Problem: How can one small protein cover a surface that is greasy in one place and charged in the next? The target is a DUF3828 domain-containing protein from Leclercia. The face in question offers Val63, Pro64, Leu66, Phe68 and Pro70, which favor nonpolar partners. Close by are basic Arg48 and Arg56, the histidines His52 and His60, and acidic Glu40 and Asp76, which favor polar or oppositely charged ones. The binder is a 91-residue bundle of helices.

The target sequence is: MKKRLAISLALLPFFTWAQPAQSPQDFITLLYNDDGVNLEQLYSPAMRNILHENIRVTPHDKVPYLNFNPLCGCQDGEVKLQKVSGVSPDKRGRHETVLQVFYTLSDERERTLILKLVPDGMSWKIDDFVYPEMGSLKMKLQEVSASLVKQASRKSS

The starting binder, which serves as the first reference, is: MSEEERERRRRLYRWHGLPTPDYLYALAVRELGIPEEEAREAKEIMEDALDEGILDGYEIAAEELEELAEEEGSEAARVFLEAVREFLESR

In silico complex, binder last:
């Protein structure tokens, strides 16, 4: 990644993953402070496609798997952001920014989740939510969608 | 449909990043400068269509918004329609 470009007097690596001007902490702060935010503009294309596929394969009169607020993994209540900490990057060489988010609900108990962000111009997009017990929302949605597709195939037989 | 059921659907739409009437109204008025009455008309059409469920409602909304855009020249309806079609066609 950076090895071959660190040697030259030439300009900084033009293919290097440039960080957006907005810090990921500021992005997350705005995200948690905006009641009623529509996440359509804030999801990465990959995450958005996974979410929309799950909607499309869910029977029309059934509640989709994501029937909770993804910013807390909870049904309702005011979510108060407490702090955001950096987490080590993914070792697979992907250019993700991973942050641990600490928040409280009305009971004032400290809770946490991991947000995975990807750069998008001057700002960020949400690529995944990782919860302490459920794990990756992205992976869970893919698993549920595959199961629903399988169920629909079995029903037609 | 009750107002409680509509509010629950609004949360579901936001959480999934689906285009919502409230978001598109705000986009049309605040960012695009479209008159509020025109944006409200498109919003109400979409809200009524979405009472029919998630996918069926978006398909109905696309049809009704297209009619409003073509027959009345509504710029708001075109803005709403583009977002709805993007969702429907991303399959």
């Amino acid at each position: 990644m950076k090895k071959r470009l660190a040697i030259s007097l030439a300009l900084l690596p033009f293919f290097t993953w440039a960080q957006p001007a907005q810090s990921p902490q500021d992005f997350i702060t705005l995200l948690y402070n905006d009641d009623g935010v529509n996440l359509e503009q804030l999801y990465s294309p990959a995450m958005r496609n996974i979410l929309h596929e799950n909607i499309r394969v869910t029977p029309h009169d059934k509640v989709p798997y994501l029937n909770f607020n993804p910013l807390c993994g909870c049904q309702d209540g005011e979510v108060k952001l407490q702090k955001v900490s950096g987490v080590s990057p993914d070792k697979r060489g992907r250019h993700e920014t991973v942050l641990q988010v600490f928040y409280t609900l009305s009971d004032e108990r400290e809770r946490t989740l991991i947000l995975k962000l990807v750069p998008d111009g001057m700002s960020w997009k949400i690529d995944d939510f990782v919860y302490p017990e459920m794990g990756s929302l992205k992976m869970k949605l893919q698993e549920v969608s595959a199961s629903l597709v399988k169920q629909a195939s079995r029903k037609s037989s | 449909m009750s107002e409680e059921e509509r509010e629950r659907r609004r949360r579901l739409y936001r959480w999934h990043g689906l285009p919502t009437p409230d978001y598109l109204y705000a986009l049309a008025v605040r960012e695009l400068g479209i008159p509020e009455e025109e944006a409200r008309e498109a919003k109400e059409i979409m809200e009524d269509a979405l009472d029919e469920g998630i996918l069926d409602g978006y398909e109905i909304a696309a049809e009704e918004l297209e009619e409003l855009a073509e027959e009345e020249g509504s710029e708001a309806a075109r803005v709403f329609l583009e977002a709805v079609r993007e969702f429907l066609e991303s399959r």

Structures and binding outcomes alike are computed with a structure prediction model; nothing here is measured in a laboratory.

Problem: Asp56 lies in helix 4 of the binder and hydrogen-bonds to the target's His60. Is the mutation aspartate 56 to asparagine predicted to strengthen or weaken the complex with the target?

Solution: It is predicted to weaken it, so the reference stays as it is. Asn56 makes no steady contact with the target, and the backbone hydrogen bond from the binder's His16 to the target's His52 also disappears. A likely reason is the loss of negative charge beside a histidine, which can carry positive charge.

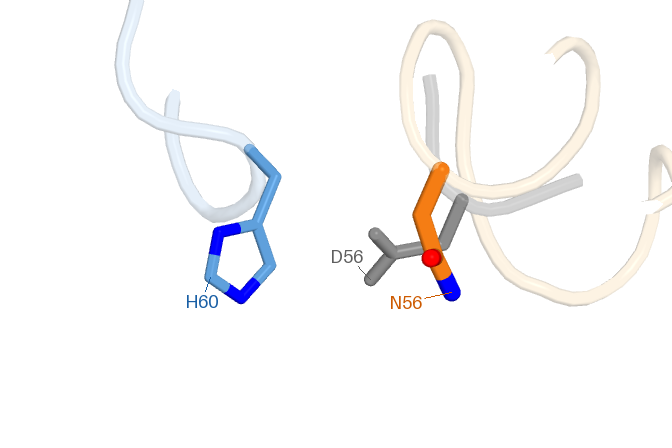
Aspartate 56 to asparagine, with the old side chain in gray, the new one in orange and the target's His60 in blue. These views use one predicted model apiece and draw its polar contacts as dashes; only those that persist from model to model count as bonds in the text.

Problem: His16, in helix 1 of the binder, packs against the target's Ile55, Pro64 and Leu66. Its side chain hydrogen-bonds to the backbone of Leu66, and its own backbone bonds to His52. Evaluate histidine 16 to asparagine: predicted better binder, worse binder, or equivalent?

Solution: Predicted better binder, and this candidate becomes the new reference. Asn16 keeps the side-chain hydrogen bond to Leu66 and the packing on Ile55 and Leu66, while the binder's Phe87 now also packs on the target's Arg56. Asparagine may suit the spot because it is smaller than histidine yet still polar.

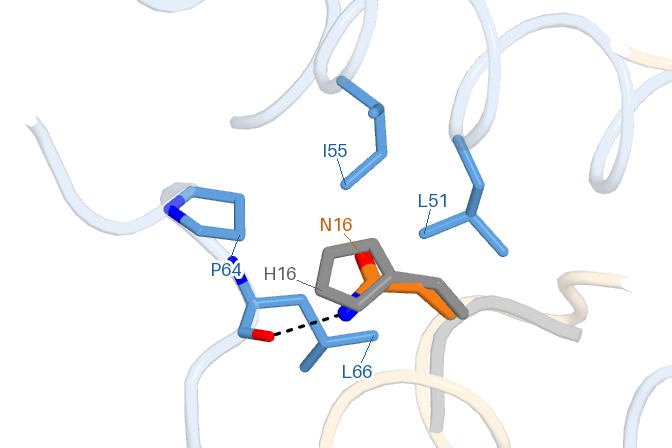
Histidine 16 to asparagine, shown with the target's Leu51, Ile55, Pro64 and Leu66.

Problem: Glu64, in helix 4 of the binder, has no steady contact with the target. What is the net effect on predicted binding when the reference is altered by glutamate 64 to alanine?

Solution: A net loss in predicted binding; the reference is kept. Ala64 touches nothing on the target either, but contacts fade elsewhere: the binder's Leu18 no longer packs on His52, and Phe87 loses both its packing on Arg56 and its backbone hydrogen bond there. The effect seems indirect, and the contacts don't show how it arises.

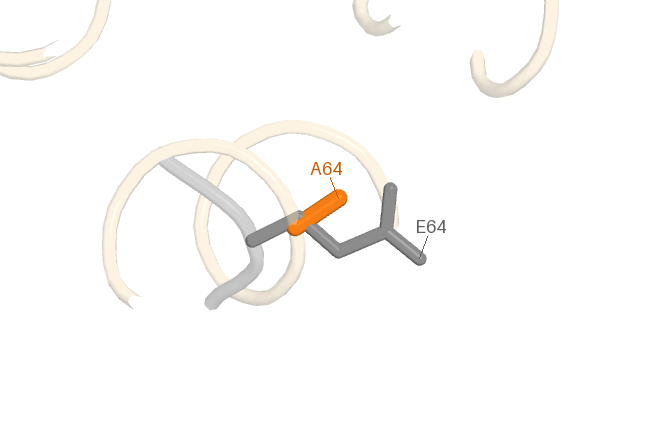
Glutamate 64 to alanine, with no target residue close enough to be drawn.

Problem: Leu18 sits in the loop after helix 1 of the binder and packs on the target's His52. Is leucine 18 to phenylalanine expected to strengthen how the binder holds onto the target?

Solution: No, predicted binding gets much weaker, and the reference doesn't change. Phe18 packs on Ile55 instead of His52. The binder also loses Gly17's backbone hydrogen bond to His52, Ile54's packing on Pro64 and Leu55's packing on Arg56. The larger ring probably doesn't fit without disturbing its neighbors.

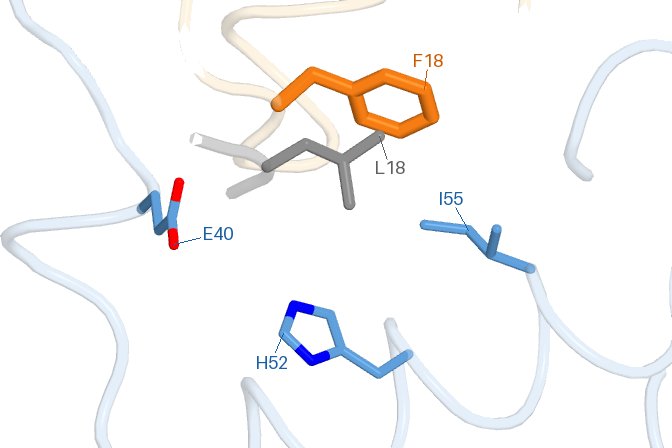
Leucine 18 to phenylalanine, shown with the target's Glu40, His52 and Ile55.

Problem: Ser90, in the binder's final loop, hydrogen-bonds to the target's Arg56 through both its backbone and its side chain. Is the serine 90 to glutamine candidate predicted to be worse at binding than the reference?

Solution: No, the two are predicted to be comparable, and the reference stays. Gln90 keeps a side-chain hydrogen bond to Arg56 and packs along it, but the backbone bond is gone. Gain and loss may roughly cancel, since both side chains are polar.

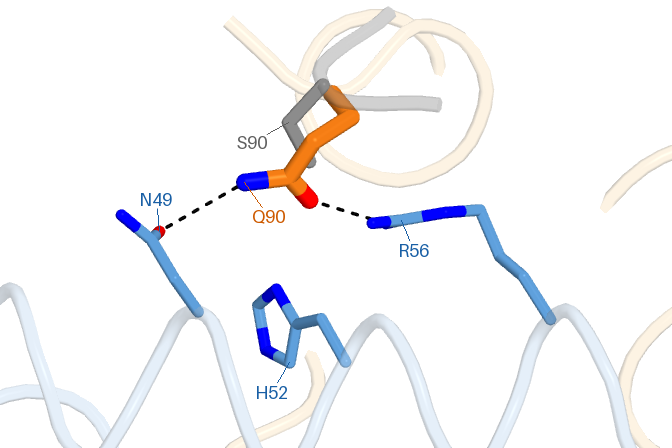
Serine 90 to glutamine, shown with the target's Asn49, His52 and Arg56.

Problem: Three mutations arrive together: leucine 27 to lysine in helix 2, methionine 46 to phenylalanine in helix 3 and isoleucine 60 to glutamate in helix 4. None of the three original binder residues has a steady contact with the target. Up, down, or flat: predicted binding after the change?

Solution: Up, and this candidate becomes the new reference. Lys27, Phe46 and Glu60 don't touch the target either, so the contacts don't explain the gain. Any benefit presumably comes through the binder itself, and it can't be assigned to one of the three.

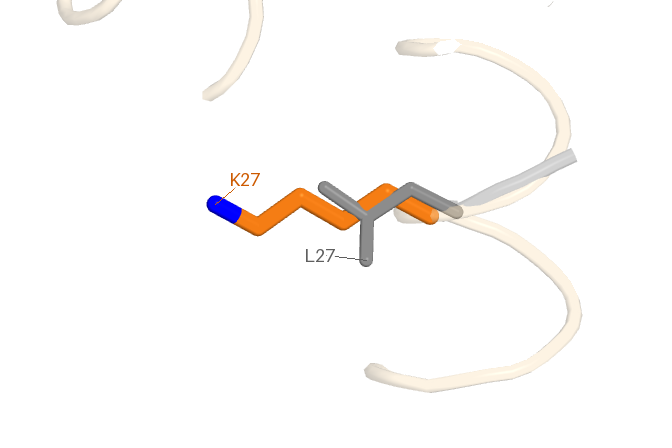
Leucine 27 to lysine, with no target residue close enough to be drawn.

Problem: Trp15, in helix 1 of the binder, spreads over the target's Leu66, Asn67, Phe68, Asn69 and Pro70, and its backbone hydrogen-bonds to Tyr43. Gly17 makes a backbone hydrogen bond to His52, and Ser90 bonds to Arg56 by backbone and side chain. Do tryptophan 15 to valine, glycine 17 to histidine and serine 90 to threonine, made together, strengthen or weaken the predicted complex?

Solution: They weaken it greatly in the prediction, and the reference stays. The model no longer settles on a trustworthy placement of the binder, so no new contacts can be read. Valine offers far less surface than tryptophan, which may contribute, but the three mutations can't be separated.

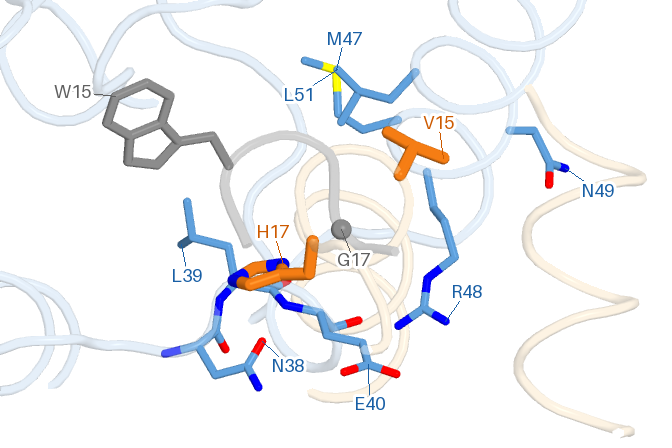
Tryptophan 15 to valine and glycine 17 to histidine, laid onto the earlier design's pose near the target's Asn38, Leu39, Glu40, Met47, Arg48, Asn49 and Leu51.

Problem: Arg11, in helix 1 of the binder, forms a salt bridge with the target's Asp76. Evaluate arginine 11 to phenylalanine: predicted better binder, worse binder, or equivalent?

Solution: Predicted worse binder; the reference is unchanged. Phe11 finds no steady contact. The binder's Arg8 picks up hydrogen bonds to the backbone of Asn67 and to Gln75, yet these don't make up the difference. The likely cost is the lost pairing of opposite charges.

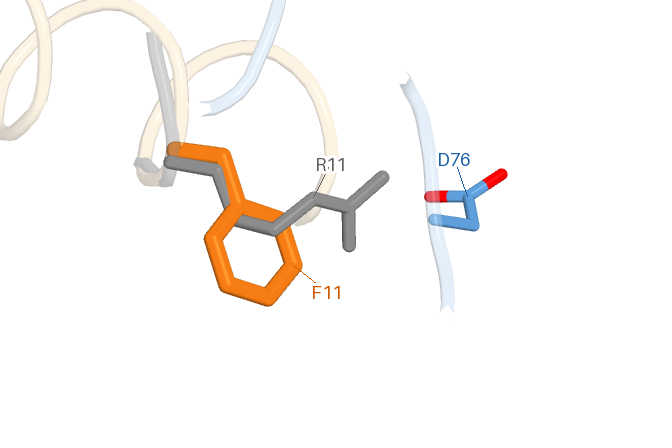
Arginine 11 to phenylalanine, shown with the target's Asp76.

Problem: Glu59, in helix 4 of the binder, only grazes the target's His60. What is the net effect on predicted binding when the reference takes glutamate 59 to aspartate?

Solution: A net loss in predicted binding, so the reference stands. Asp59 no longer reaches the target, and the binder's Phe87 and Ser90 both lose backbone hydrogen bonds to Arg56. The charge is the same, so the shorter side chain may matter, though the contacts don't connect it to those distant losses.

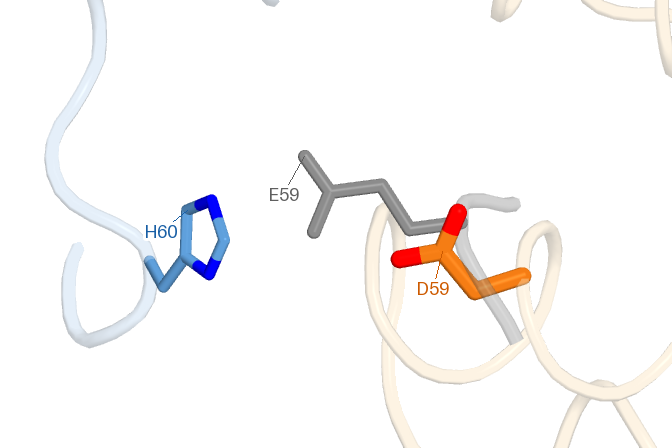
Glutamate 59 to aspartate, shown with the target's His60.

Problem: Pro19, in the loop between helices 1 and 2 of the binder, packs on the target's Glu40. Is proline 19 to tyrosine expected to strengthen how the binder holds on?

Solution: No, predicted binding gets much weaker, and the reference remains. On paper the contacts improve: Tyr19 still packs on Glu40 and adds a hydrogen bond to Arg48, while the binder's Leu55 gains packing on Ile55. They don't explain the drop. One possibility is that the loop needs proline's stiffness.

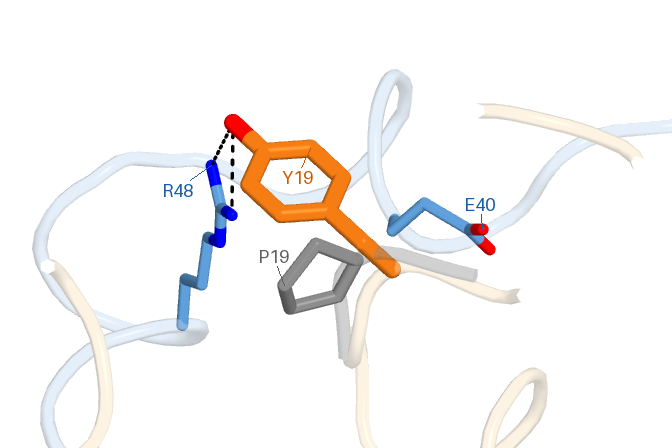
Proline 19 to tyrosine, shown with the target's Glu40 and Arg48.

Problem: Three binder residues change at once. Arg14, in helix 1, lightly brushes the target's Gly36, Val37, Asn38 and Leu39; Pro19 packs on Glu40; and Phe87, in helix 5, packs on His52 and Ile55 and makes a backbone hydrogen bond to Arg56. Is the candidate with arginine 14 to histidine, proline 19 to leucine and phenylalanine 87 to methionine predicted to be worse than the reference?

Solution: Yes, much worse, and the reference holds. His14 packs on Asn38 and Leu39, and the binder's Leu12 gains Val63. But Leu19 and Met87 make only slight contact with Glu40 and His52, and the binder's Leu55 and Asp56 stop packing on His60. Weaker contact at 19 and 87 fits the result, but no single mutation can be blamed.

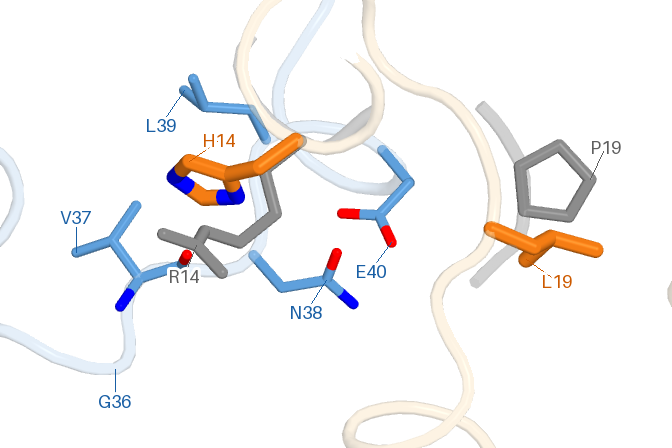
Arginine 14 to histidine and proline 19 to leucine, shown with the target's Gly36, Val37, Asn38, Leu39 and Glu40.

Problem: In the binder, Leu12 packs on the target's Pro64 and Asn67, Asn16 packs on Ile55 and Leu66 and bonds to the backbone of Leu66, and Leu88 just grazes Arg56. Up, down, or flat: predicted binding after leucine 12 to tryptophan, asparagine 16 to glycine and leucine 88 to serine together?

Solution: Sharply down; the reference is retained. The predicted placement becomes too uncertain to read any new contacts. Glycine has no side chain to replace asparagine's hydrogen bond, a plausible contributor, but the mutations aren't tested apart.

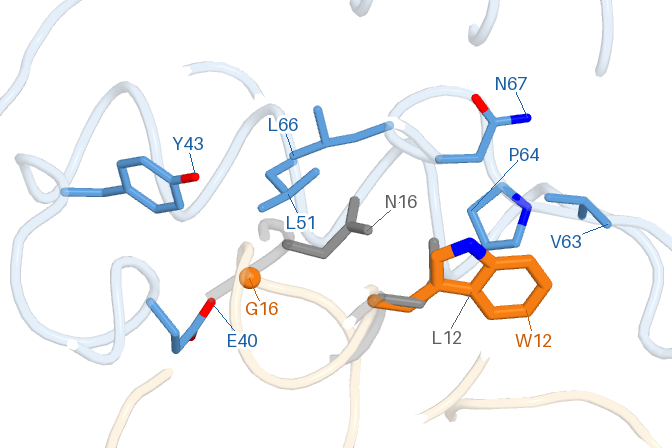
Asparagine 16 to glycine and leucine 12 to tryptophan, shown with the target's Glu40, Tyr43, Leu51, Val63, Pro64, Leu66 and Asn67.

Problem: Tyr23, in helix 2 of the binder, packs on the target's Gln41 and hydrogen-bonds to it. Is tyrosine 23 to proline predicted to strengthen or weaken the complex?

Solution: It does neither to any clear degree, and the reference stays. Pro23 packs on Asn38 instead, the binder's Leu55 gains packing on Ile55, and Asp56 loses its packing on His60. The tyrosine's contacts with Gln41 probably contribute little overall.

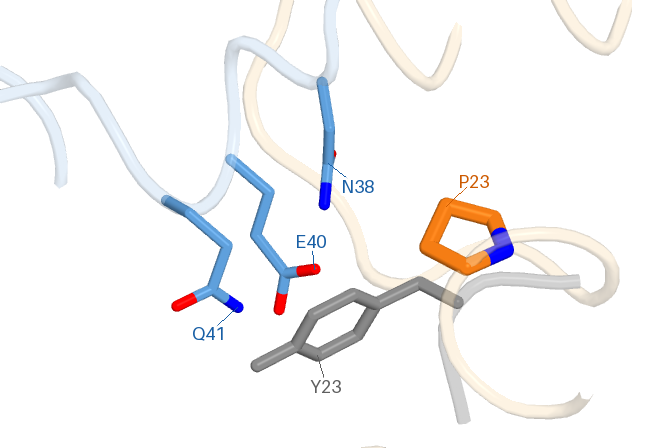
Tyrosine 23 to proline, shown with the target's Asn38, Glu40 and Gln41.

Problem: Arg11 of the binder is again the site, with its salt bridge to the target's Asp76. Evaluate arginine 11 to glycine: predicted better binder, worse binder, or equivalent?

Solution: Predicted worse binder, leaving the reference in place. Gly11 has no steady contact with the target. Like phenylalanine at this position, it can't pair with the acid's negative charge, which is the probable reason.

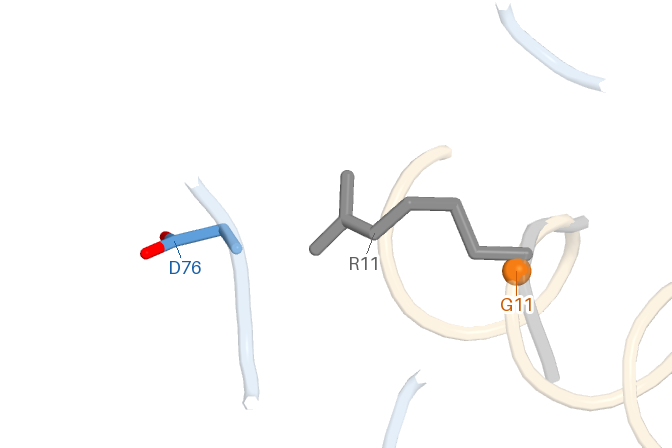
Arginine 11 to glycine, shown with the target's Asp76.

Problem: Phe87 of the binder packs on the target's His52 and Ile55, with a backbone hydrogen bond to Arg56. What is the net effect on predicted binding when the reference takes phenylalanine 87 to tyrosine?

Solution: A large net loss in predicted binding; the reference is kept. Tyr87 still packs on His52 but loses Ile55 and the backbone bond to Arg56, and the binder's Ser90 loses its backbone bond there too. The added hydroxyl probably sits poorly in a largely nonpolar contact.

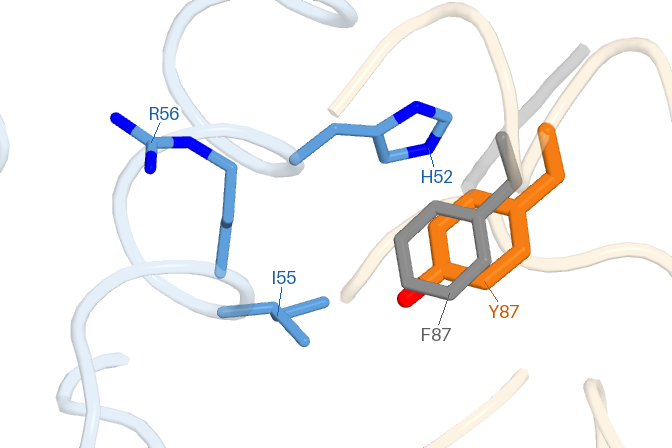
Phenylalanine 87 to tyrosine, shown with the target's His52, Ile55 and Arg56.

Problem: Asn16 of the binder packs on the target's Ile55 and Leu66, and its side chain hydrogen-bonds to the backbone of Leu66. Is asparagine 16 to leucine expected to strengthen how the binder holds on?

Solution: No, predicted binding gets much weaker, so the reference stays. Leu16 packs on Ile55, Pro64 and Leu66, but the hydrogen bond is gone. The binder's Leu12 also loses Pro64, and Phe87 and Ser90 lose their backbone bonds to Arg56. Extra greasy contact seems not to repay the lost polar one.

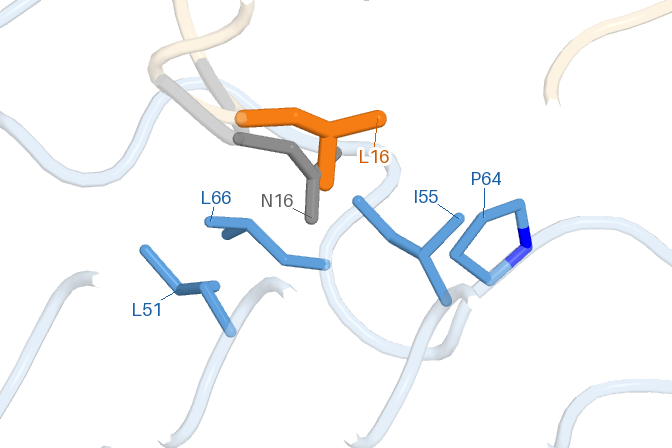
Asparagine 16 to leucine, shown with the target's Leu51, Ile55, Pro64 and Leu66.

Problem: Asparagine 16 to leucine now comes with glutamate 64 to valine and phenylalanine 87 to tyrosine. In the reference, Asn16 and Phe87 make the contacts just described, and Glu64 makes none. Is this candidate predicted to be worse than the reference?

Solution: Yes, worse, and the reference stands. Leu16 again trades its hydrogen bond for packing on Pro64, Tyr87 keeps only His52, and Val64 touches nothing. The binder's Leu12 swaps Pro64 for Val63, Leu55 gains Pro64 and Ser90 gains a hydrogen bond to His52, while Gly17 loses its backbone bond to His52 and Ile54 its packing on Pro64. The combination doesn't reveal each mutation's share.

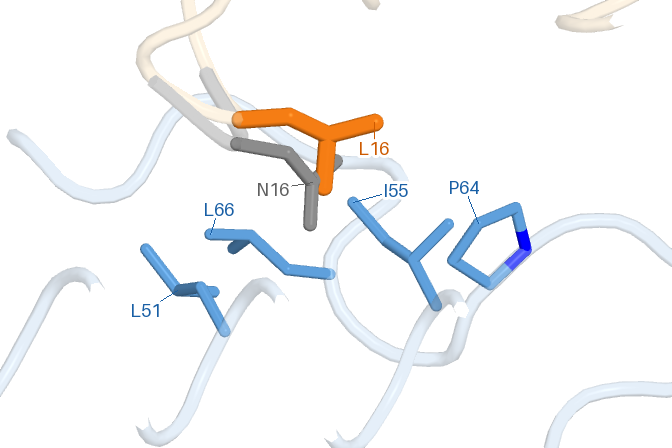
Asparagine 16 to leucine in the triple candidate, shown with the target's Leu51, Ile55, Pro64 and Leu66.

Problem: Which design is the overall best, and how does it compare with the start?

Solution: It is the reference carrying histidine 16 to asparagine, leucine 27 to lysine, methionine 46 to phenylalanine and isoleucine 60 to glutamate. It is predicted to bind far better than the starting design.

The final binder sequence is: MSEEERERRRRLYRWNGLPTPDYLYAKAVRELGIPEEEAREAKEIFEDALDEGILDGYEEAAEELEELAEEEGSEAARVFLEAVREFLESR

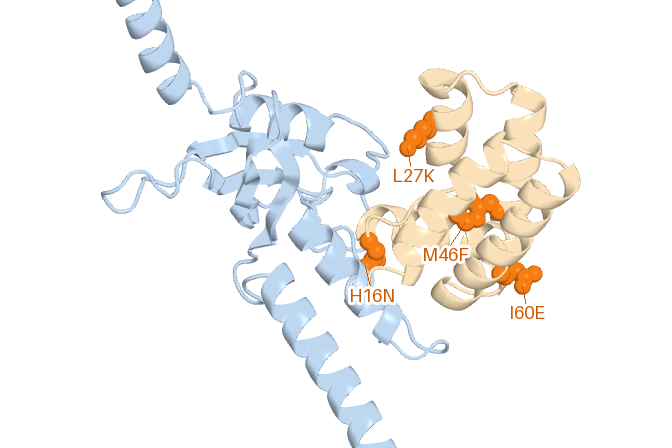
The whole final complex, with the target in pale blue, the binder in pale orange and the side chains that differ from the start as orange spheres.

Problem: What does this target want from a binder?

Solution: The predictions favor a small polar side chain at binder position 16, able to bond to the backbone of Leu66 while resting on Ile55; leucine there is disfavored. Position 11 wants a positive charge facing Asp76, and position 56 a negative one near His60. Position 87 favors phenylalanine over tyrosine against His52 and Ile55, and position 18 favors leucine over a bulkier ring. Proline is the safer choice at 19, where tyrosine fares badly even with good-looking contacts. Trp15 covers the greasy stretch from Leu66 to Pro70 and looks worth keeping, though it is only tested alongside other mutations. Positions 23 and 90 are more forgiving, at least toward proline and glutamine respectively. Residues away from the interface count too: glutamate is favored over alanine at 64, and the joint change at 27, 46 and 60 helps for reasons the contacts don't show. Above all, the predictions caution against giving up a matched charge or hydrogen bond for more greasy surface.